The target is the Phage Tail Collar domain protein from Azospirillum lipoferum.

Target sequence: MMEYLISDIILLACSYVPESFLPCDGSIVPIAQYQALYSLIGTQYGGDGRTTFGLPNLKGKEPLPTLHYVICYNGYYPPRPA

Starting nanobody, numbered sequentially along the chain: QVQLQESGGGLVQAGGSLRLSCTASGRTFSLAAMGWFRQAPGKEREFVATVFWDGIYTDYADSVKGRFTISRDNAKNTVYLQMNSLKPEDTAVYYCAAAERVTNLRNAEYDYWGQGTQVTVSS

Backbone model:
């Protein structure tokens, strides 16, 4: 069984963004919809930290132009330090 | 994995207050959300309130907004439901629930459940 951590960034060759992932395209997204991801990455990639936050922007940084990076927003929550 | 134990239920007159507690044990550091659901006789279990692990993000059913307050004490692995201005329609078994997987509180997968505690509000 394959399990992703919320905030995992993976590189894909397929042409679509799989369920549970968002494109790493620098989008500004609602905190209310992605609370778990926000708790891990904060506003270091943009957003106002009140209602929105930003995703990493990795467009143009792929090893090949047909690949794309995606970030997990729904998966196993990384355990907090004890 | 995770065990949940509710307490604080009982009989109360309409307009009164109760405070429910739920203590988690086991792999509690992996829990992202905890909350409360309730089930009245002959009805489906319904959402009441949940809170993210940070204690800040909360969500409430419309029927309890302004009357119920959820809070979380991570040091004690405990979630609380302060229920004020109770009505006979709040009579139900209240279940504590917890999730390791959460996108947001509305889409959380609540895989862990307590045994339930009865709350009865008399008129």
């Amino acid at each position: 069984m394959m399990e992703y951590l919320i905030s995992d960034i993976i590189l894909l060759a397929c042409s679509y963004v799989p369920e549970s992932f968002l494109p790493c395209d620098g989008s500004i997204v609602p905190i209310a919809q992605y609370q778990a991801l926000y708790s891990l990455i904060g506003t270091q990639y943009g957003g106002d930290g009140r209602t929105t936050f930003g995703l990493p922007n990795l467009k143009g940084k792929e090893p090949l132009p047909t690949l794309h990076y995606v970030i997990c927003y729904n998966g196993y929550y990384p355990p907090r330090p004890a | 994995q995770v065990q949940l134990q509710e307490s604080g239920g009982g009989l109360v007159q309409a307009g009164g207050s109760l405070r429910l507690s739920c203590t988690a044990s086991g792999r509690t550091f992996s829990l992202a959300a905890m909350g409360w659901f309730r089930q009245a006789p002959g009805k489906e279990r319904e959402f009441v309130a949940t809170v993210f692990w940070d204690g800040i993000y909360t969500d409430y059913a419309d029927s309890v907004k302004g009357r119920f307050t959820i809070s979380r004490d991570n040091a004690k692995n405990t979630v609380y439901l302060q229920m004020n201005s109770l009505k006979p329609e709040d009579t139900a078994v209240y279940y504590c629930a917890a999730a390791e997987r959460v996108t947001n509180l509305r889409n959380a997968e609540y895989d862990y459940w307590g045994q339930g505690t009865q709350v009865t509000v008399s008129s």

All structures and binding changes here are computed predictions, not measurements.

The first design makes R101->Y in the nanobody's CDR3, where the arginine rests against target G75. What follows is a predicted impairment of binding, so the starting sequence remains the current lead. The variant cannot be placed on the target with confidence, but a rigid ring may fit this target loop less well than a flexible, positively charged side chain.

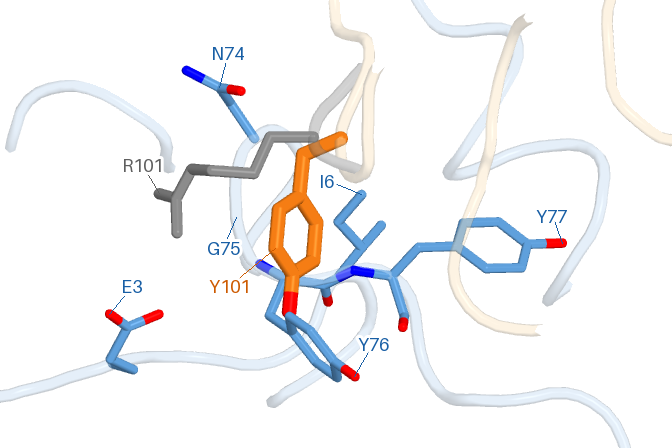
R101->Y laid onto the earlier design's pose, with the old side chain gray, the new one orange and target residues, including E3, G75 and Y76, blue. Only one of the repeated predictions is pictured each time, with dashes for its possible hydrogen bonds; the text follows the consensus of the predictions, so the two can differ.

The next design pairs W53->S in CDR2 with N104->S in CDR3. The tryptophan hydrogen-bonds to target Y77 and lies against Y77 and R80, while the asparagine bonds to the backbone of target Q33 and touches Q35. Against the current lead, the predicted outcome is a loss. No reliable pose emerges; both side chains shrink, and either could leave a gap.

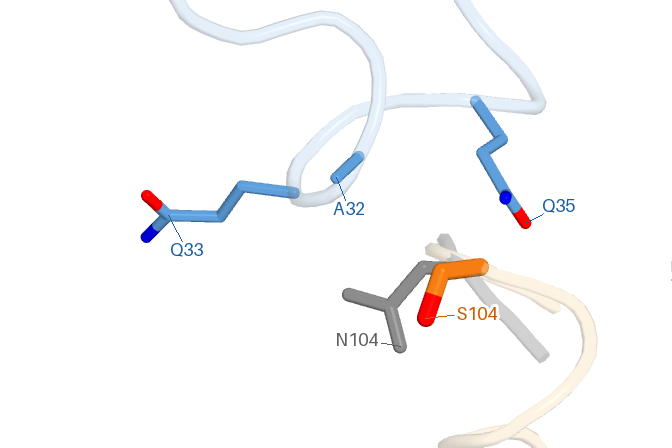
N104->S beside target A32, Q33 and Q35.

In CDR2, Y57->F removes the hydroxyl from a ring that touches target I31, and T58->K replaces a residue with no steady contact. The pair is predicted to hurt binding. With the geometry uncertain, the missing hydroxyl and the added charge cannot be told apart as causes.

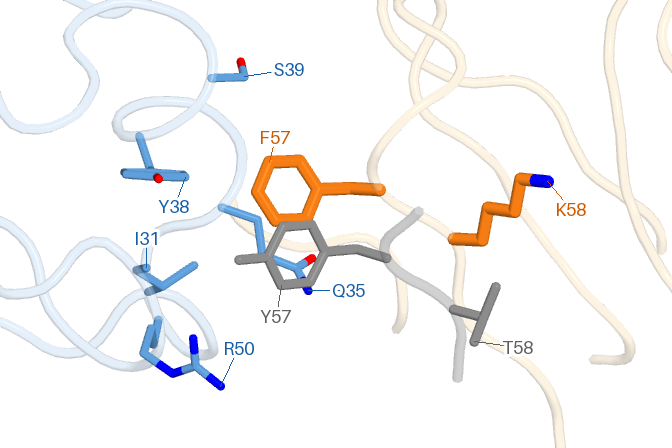
Y57->F and T58->K with target I31, Q35, Y38, S39 and R50.

F29->S in CDR1 comes with I56->L in CDR2. The phenylalanine lies on target P79 and hydrogen-bonds through its backbone to R80; the isoleucine has no regular partner. The computed call is better, and this becomes the current lead. Binder S29 keeps the bond to target R80, adds one between their backbones and nestles against that arginine, which now also bonds to the backbone of binder T28. A smaller residue plausibly lets CDR1 approach more closely, although binder L56, still without steady contact, could contribute indirectly.

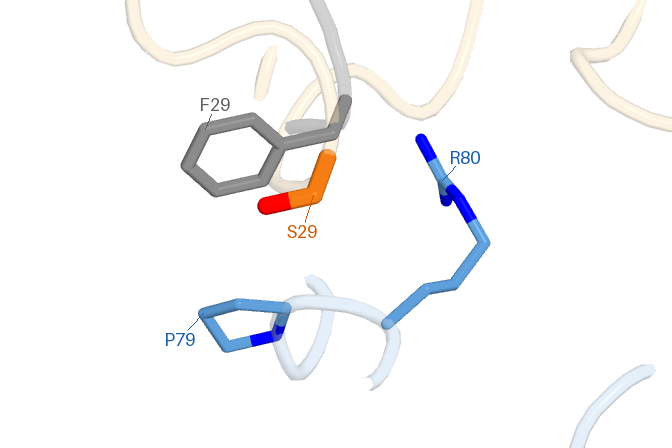
F29->S beside target P79 and R80.

On that background, L105->T alters a CDR3 residue whose backbone hydrogen-bonds to target Q35. Predicted binding worsens, and there is no dependable pose to inspect. Threonine could in principle make the same backbone bond, so the leucine side chain may matter for holding the loop in shape.

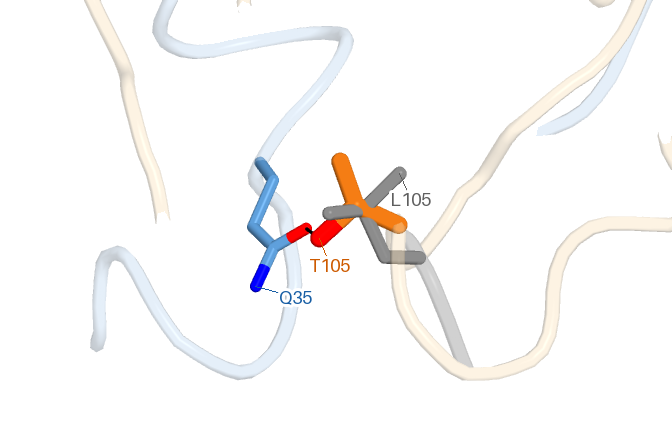
L105->T next to target Q35.

W53->L and Y57->R replace two CDR2 aromatics, the tryptophan that meets target Y77 and R80 and the tyrosine that now leans on target Q35. A large impairment of modelled binding follows. The new contacts are unresolved, but losing both broad rings probably removes much of the surface this loop presents to the target.

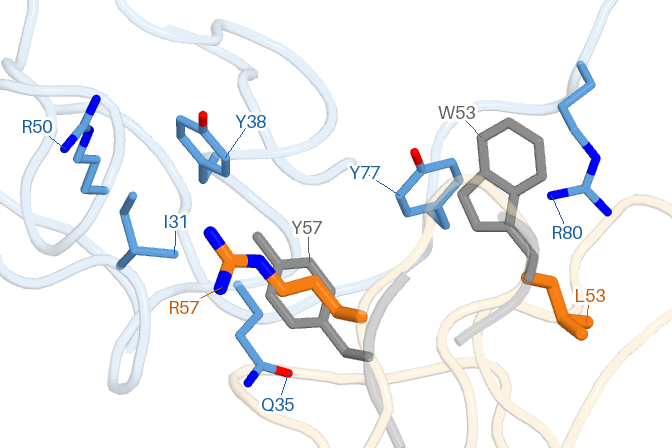
W53->L and Y57->R among target residues including Q35, Y38, Y77 and R80.

S29->T and L105->A change the residues whose backbones bond to target R80 and Q35, respectively. Compared with the current lead, the expected result is a loss of binding, with no trustworthy placement. A branched threonine could crowd CDR1, or alanine could be too small to support CDR3.

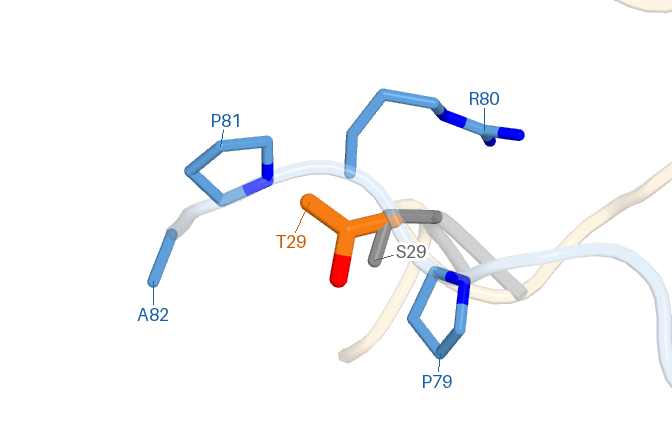
S29->T alongside target P79, R80, P81 and A82.

Another design combines S30->V, at a CDR1 serine that only grazes target Y77, P79 and R80, with L105->S at the backbone contact to target Q35. The change hurts predicted binding and leaves the pose in doubt. Replacing binder L105 is already unfavorable with threonine alone, so this says little about the valine.

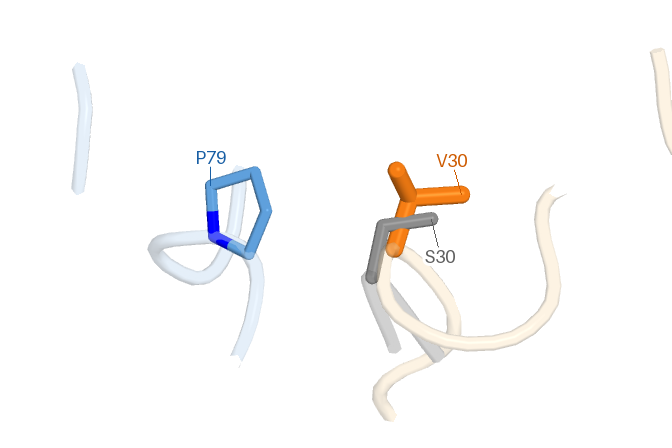
S30->V near target P79.

W53->Q and N104->T revisit the tryptophan against target Y77 and R80 and the asparagine against target Q33 and Q35. The prediction comes out worse, without a settled structure. Both replacements can form hydrogen bonds, which suggests that shape and reach matter at one or both sites.

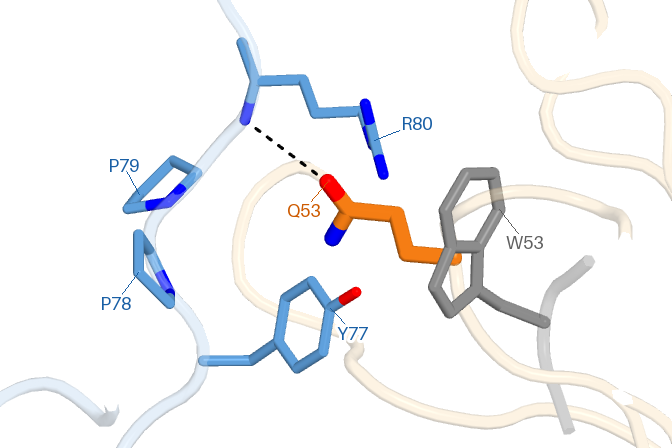
W53->Q with target Y77, P78, P79 and R80.

L31->F in CDR1 and E100->D in CDR3 affect residues that bond through their main chains, to target R80 and the backbone of target Y77, respectively. Modelled binding worsens. No clear pose shows why, though either new side chain might displace the backbone that carries it.

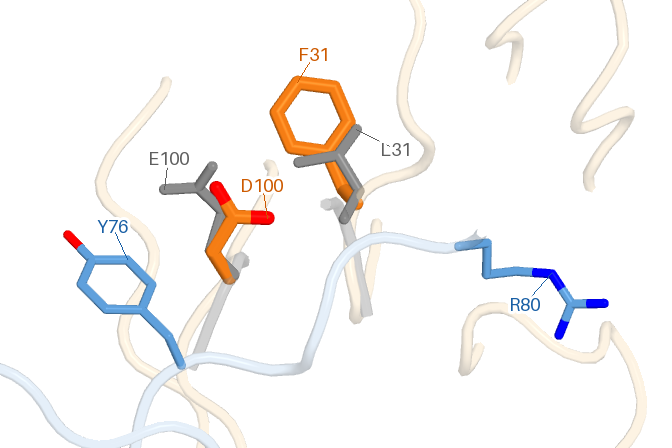
L31->F and E100->D with target Y76 and R80.

The binder is next changed by Y57->G, at the contact with target Q35, and R101->F, where the arginine lies along target G75 and Y76. The predicted impairment is large, and the complex is poorly defined. Glycine removes a ring and may loosen CDR2, while phenylalanine, like tyrosine before it, gives up the charge and flexibility of binder R101.

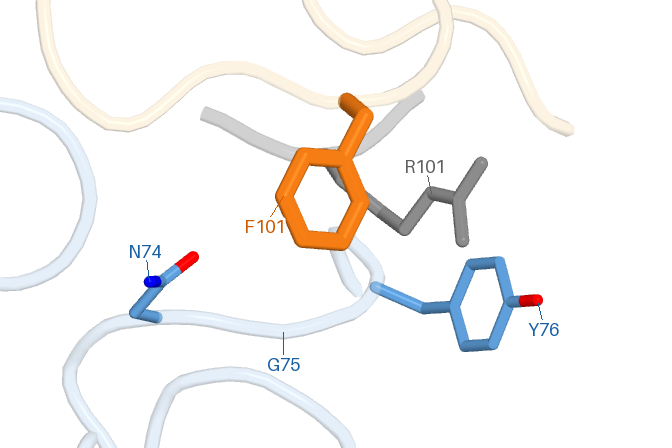
R101->F beside target N74, G75 and Y76.

L105->N is a single substitution at the backbone contact with target Q35. Relative to the current lead, it is a computed loss. Its contacts cannot be assigned, but two different polar residues have now each been unfavorable alone, consistent with a structural role for leucine's hydrophobic bulk.

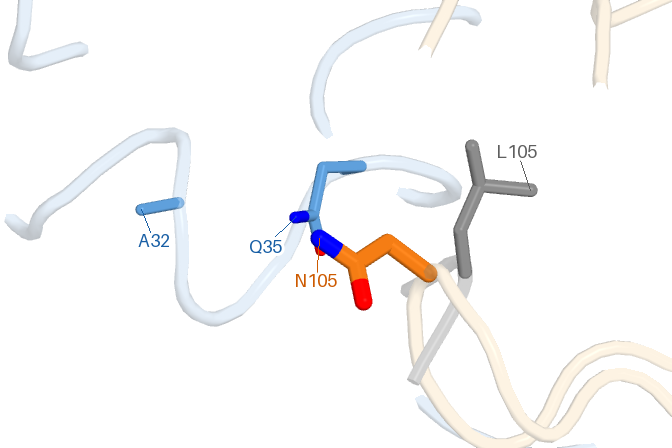
L105->N near target A32 and Q35.

A108->S adds a hydroxyl at a CDR3 position with no lasting target contact. The change is about neutral for predicted binding and is not carried forward. The serine also stays off the target. Elsewhere, binder F52 gains contact with target Q35 and binder Y57 with target I31, while binder W53 and E100 lose their hold on target Y77. These shifts may roughly cancel.

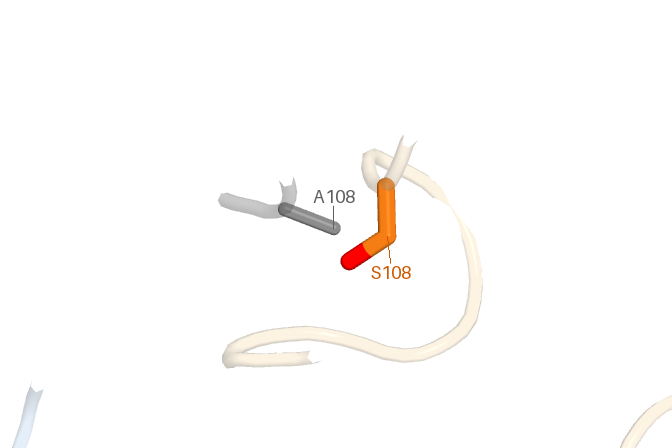
A108->S, with no target residue close enough to draw.

Y57->N on its own replaces the ring lying against target Q35 with a short amide. The modelled verdict is worse. Although no firm pose is available, this isolates the position and suggests that a small polar group cannot stand in for the tyrosine's surface.

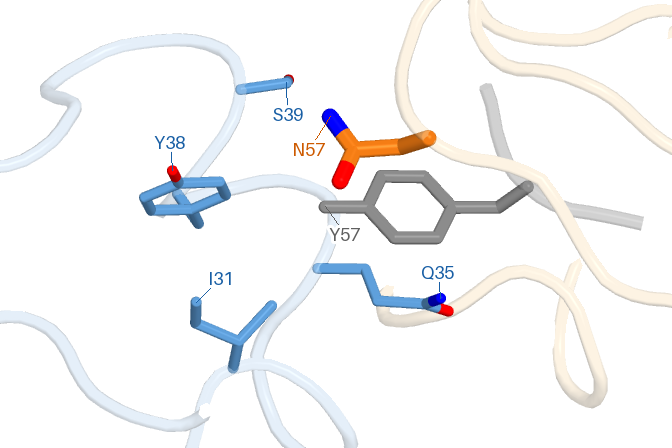
Y57->N with target I31, Q35, Y38 and S39.

S30->Q alters the serine at the fringe of target Y77, P79 and R80, and F52->P replaces a CDR2 ring seated among target A36, S39 and Y77. Predicted binding worsens sharply, and the binder has no convincing placement. Proline is the likelier cause, since it removes a ring bridging a target helix and loop and also constrains the backbone, but the substitutions are not tested separately.

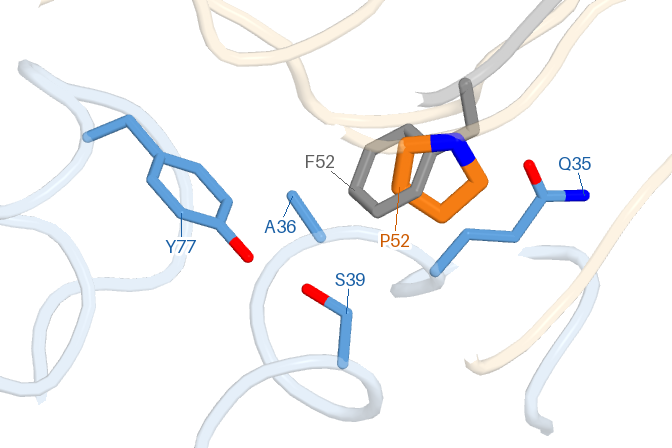
F52->P among target Q35, A36, S39 and Y77.

D54->T changes a CDR2 aspartate that makes no steady contact with the target. What follows is a predicted enhancement, and the design becomes the current lead, retaining F29->S and I56->L. The threonine has no steady partner either, so the contacts do not explain the gain. Removing a negative charge beside the interface might reduce the cost of shedding water on binding.

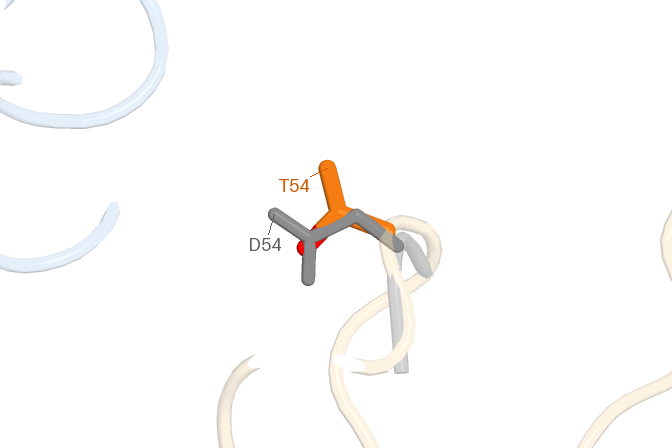
D54->T, with no target residue within drawing distance.

S29->V replaces the serine held against target R80, and R101->G removes the side chain lying on target G75 and Y76. Against the current lead, the computed outcome is a loss. Binder V29 keeps its packing and backbone-to-backbone bond with target R80 but loses the other bond, and binder G101 has no stable contact. The pose shifts, bringing binder T54 and L56 onto target S39 while breaking the backbone bonds from binder L31, E100 and T103 to target R80, Y77 and Q35, respectively. The new CDR2 contacts apparently do not make up for those losses.

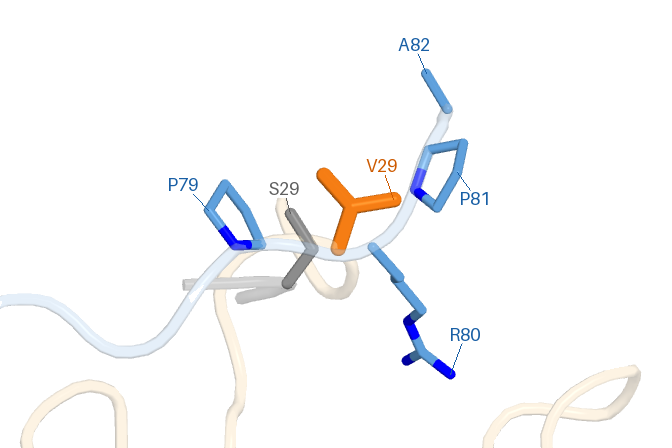
S29->V alongside target P79, R80, P81 and A82.

S29->D and L105->Q again change the residues bonded to target R80 and Q35. Together they hurt predicted binding. Binder D29 retains only the bond between backbones and forms no salt bridge with target R80, which also loses its bonds to binder T28 and L31. Binder Q105 keeps its backbone bond and, along with binder F52, now presses against target Q35. Binder W53 trades its bond to target Y77 for one to the P78 backbone and touches P79. The thinner network around target R80 is a plausible cause, as is the missing leucine.

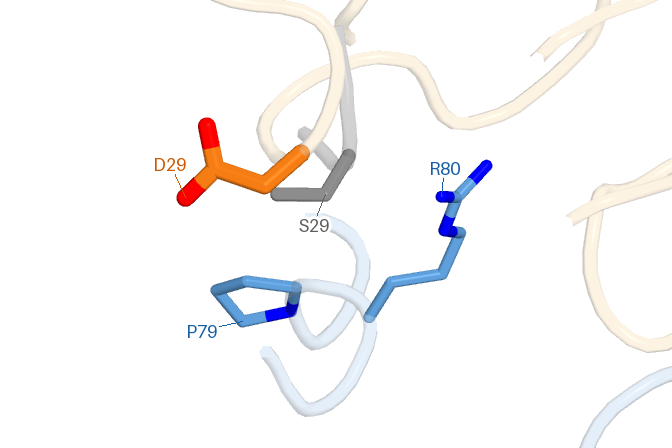
S29->D beside target P79 and R80.

S30->R replaces a CDR1 serine that just brushes target P79 and R80, and N107->L replaces a CDR3 asparagine with no consistent contact. The predicted call is far better, making this the current lead. Yet the arginine still only skims the same residues, and the leucine finds no steady partner. Binder F52 gains target Q35, and binder T54 settles against target S39 and bonds to its backbone, while binder W53 and E100 let go of target Y77. Direct contacts do not explain so large a gain; added positive charge or altered loop conformations may contribute, and neither substitution can be credited alone.

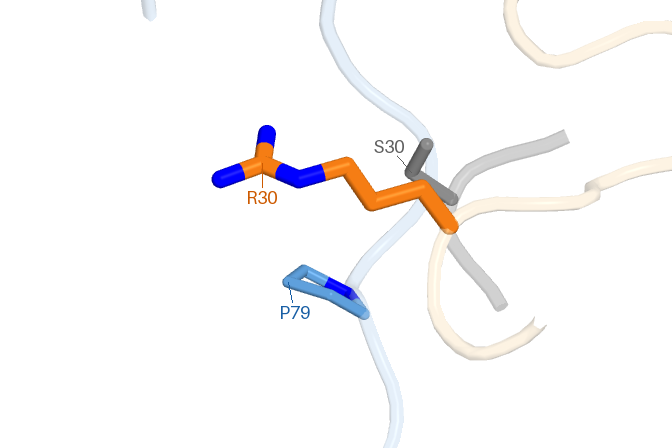
S30->R near target P79.

That design is the best overall. It carries F29->S, S30->R, D54->T, I56->L and N107->L, has a confidently modelled interface and is predicted to bind far better than the start.

Final sequence: QVQLQESGGGLVQAGGSLRLSCTASGRTSRLAAMGWFRQAPGKEREFVATVFWTGLYTDYADSVKGRFTISRDNAKNTVYLQMNSLKPEDTAVYYCAAAERVTNLRLAEYDYWGQGTQVTVSS

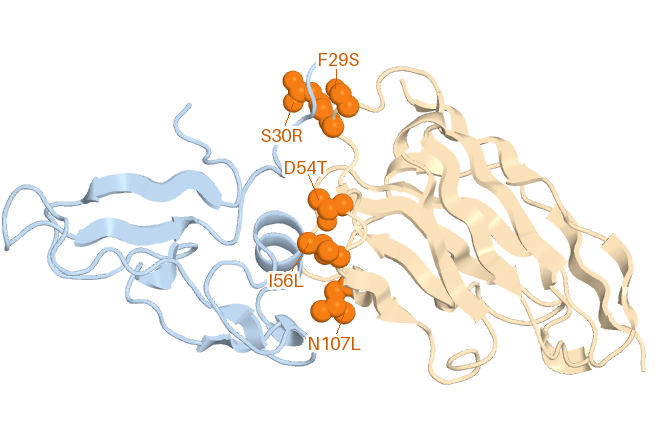
The final complex, with the target pale blue, the binder pale orange and the side chains that differ from the start as orange spheres.

The predictions favor a binder that surrounds target R80 with backbone hydrogen bonds from CDR1 positions 28, 29 and 31. Serine is the best-supported choice at binder position 29. Designs with threonine, valine or aspartate there fare worse, though each carries a second substitution.

Along the target's helical stretch from I31 to S39, the predictions favor aromatic CDR2 side chains. Binder F52 spans target Q35, A36, S39 and Y77, and binder Y57 covers target I31, Q35 and Y38, with binder T54 and L56 meeting target S39. Nearby, binder W53 rests on target R80; every design replacing it loses ground, although its bond to target Y77 appears dispensable.

In CDR3, the favored residues are arginine at 101, which in the final model forms a salt bridge with target E3, threonine at 103 against target N74, and asparagine at 104 and leucine at 105 beside target Q35. The predictions argue against stripping the CDR2 rings, putting an aromatic or glycine at binder position 101, or making 105 small or polar. They favor keeping that core and varying its edges, where an uncharged threonine at 54, and arginine at 30 together with leucine at 107, improve computed binding.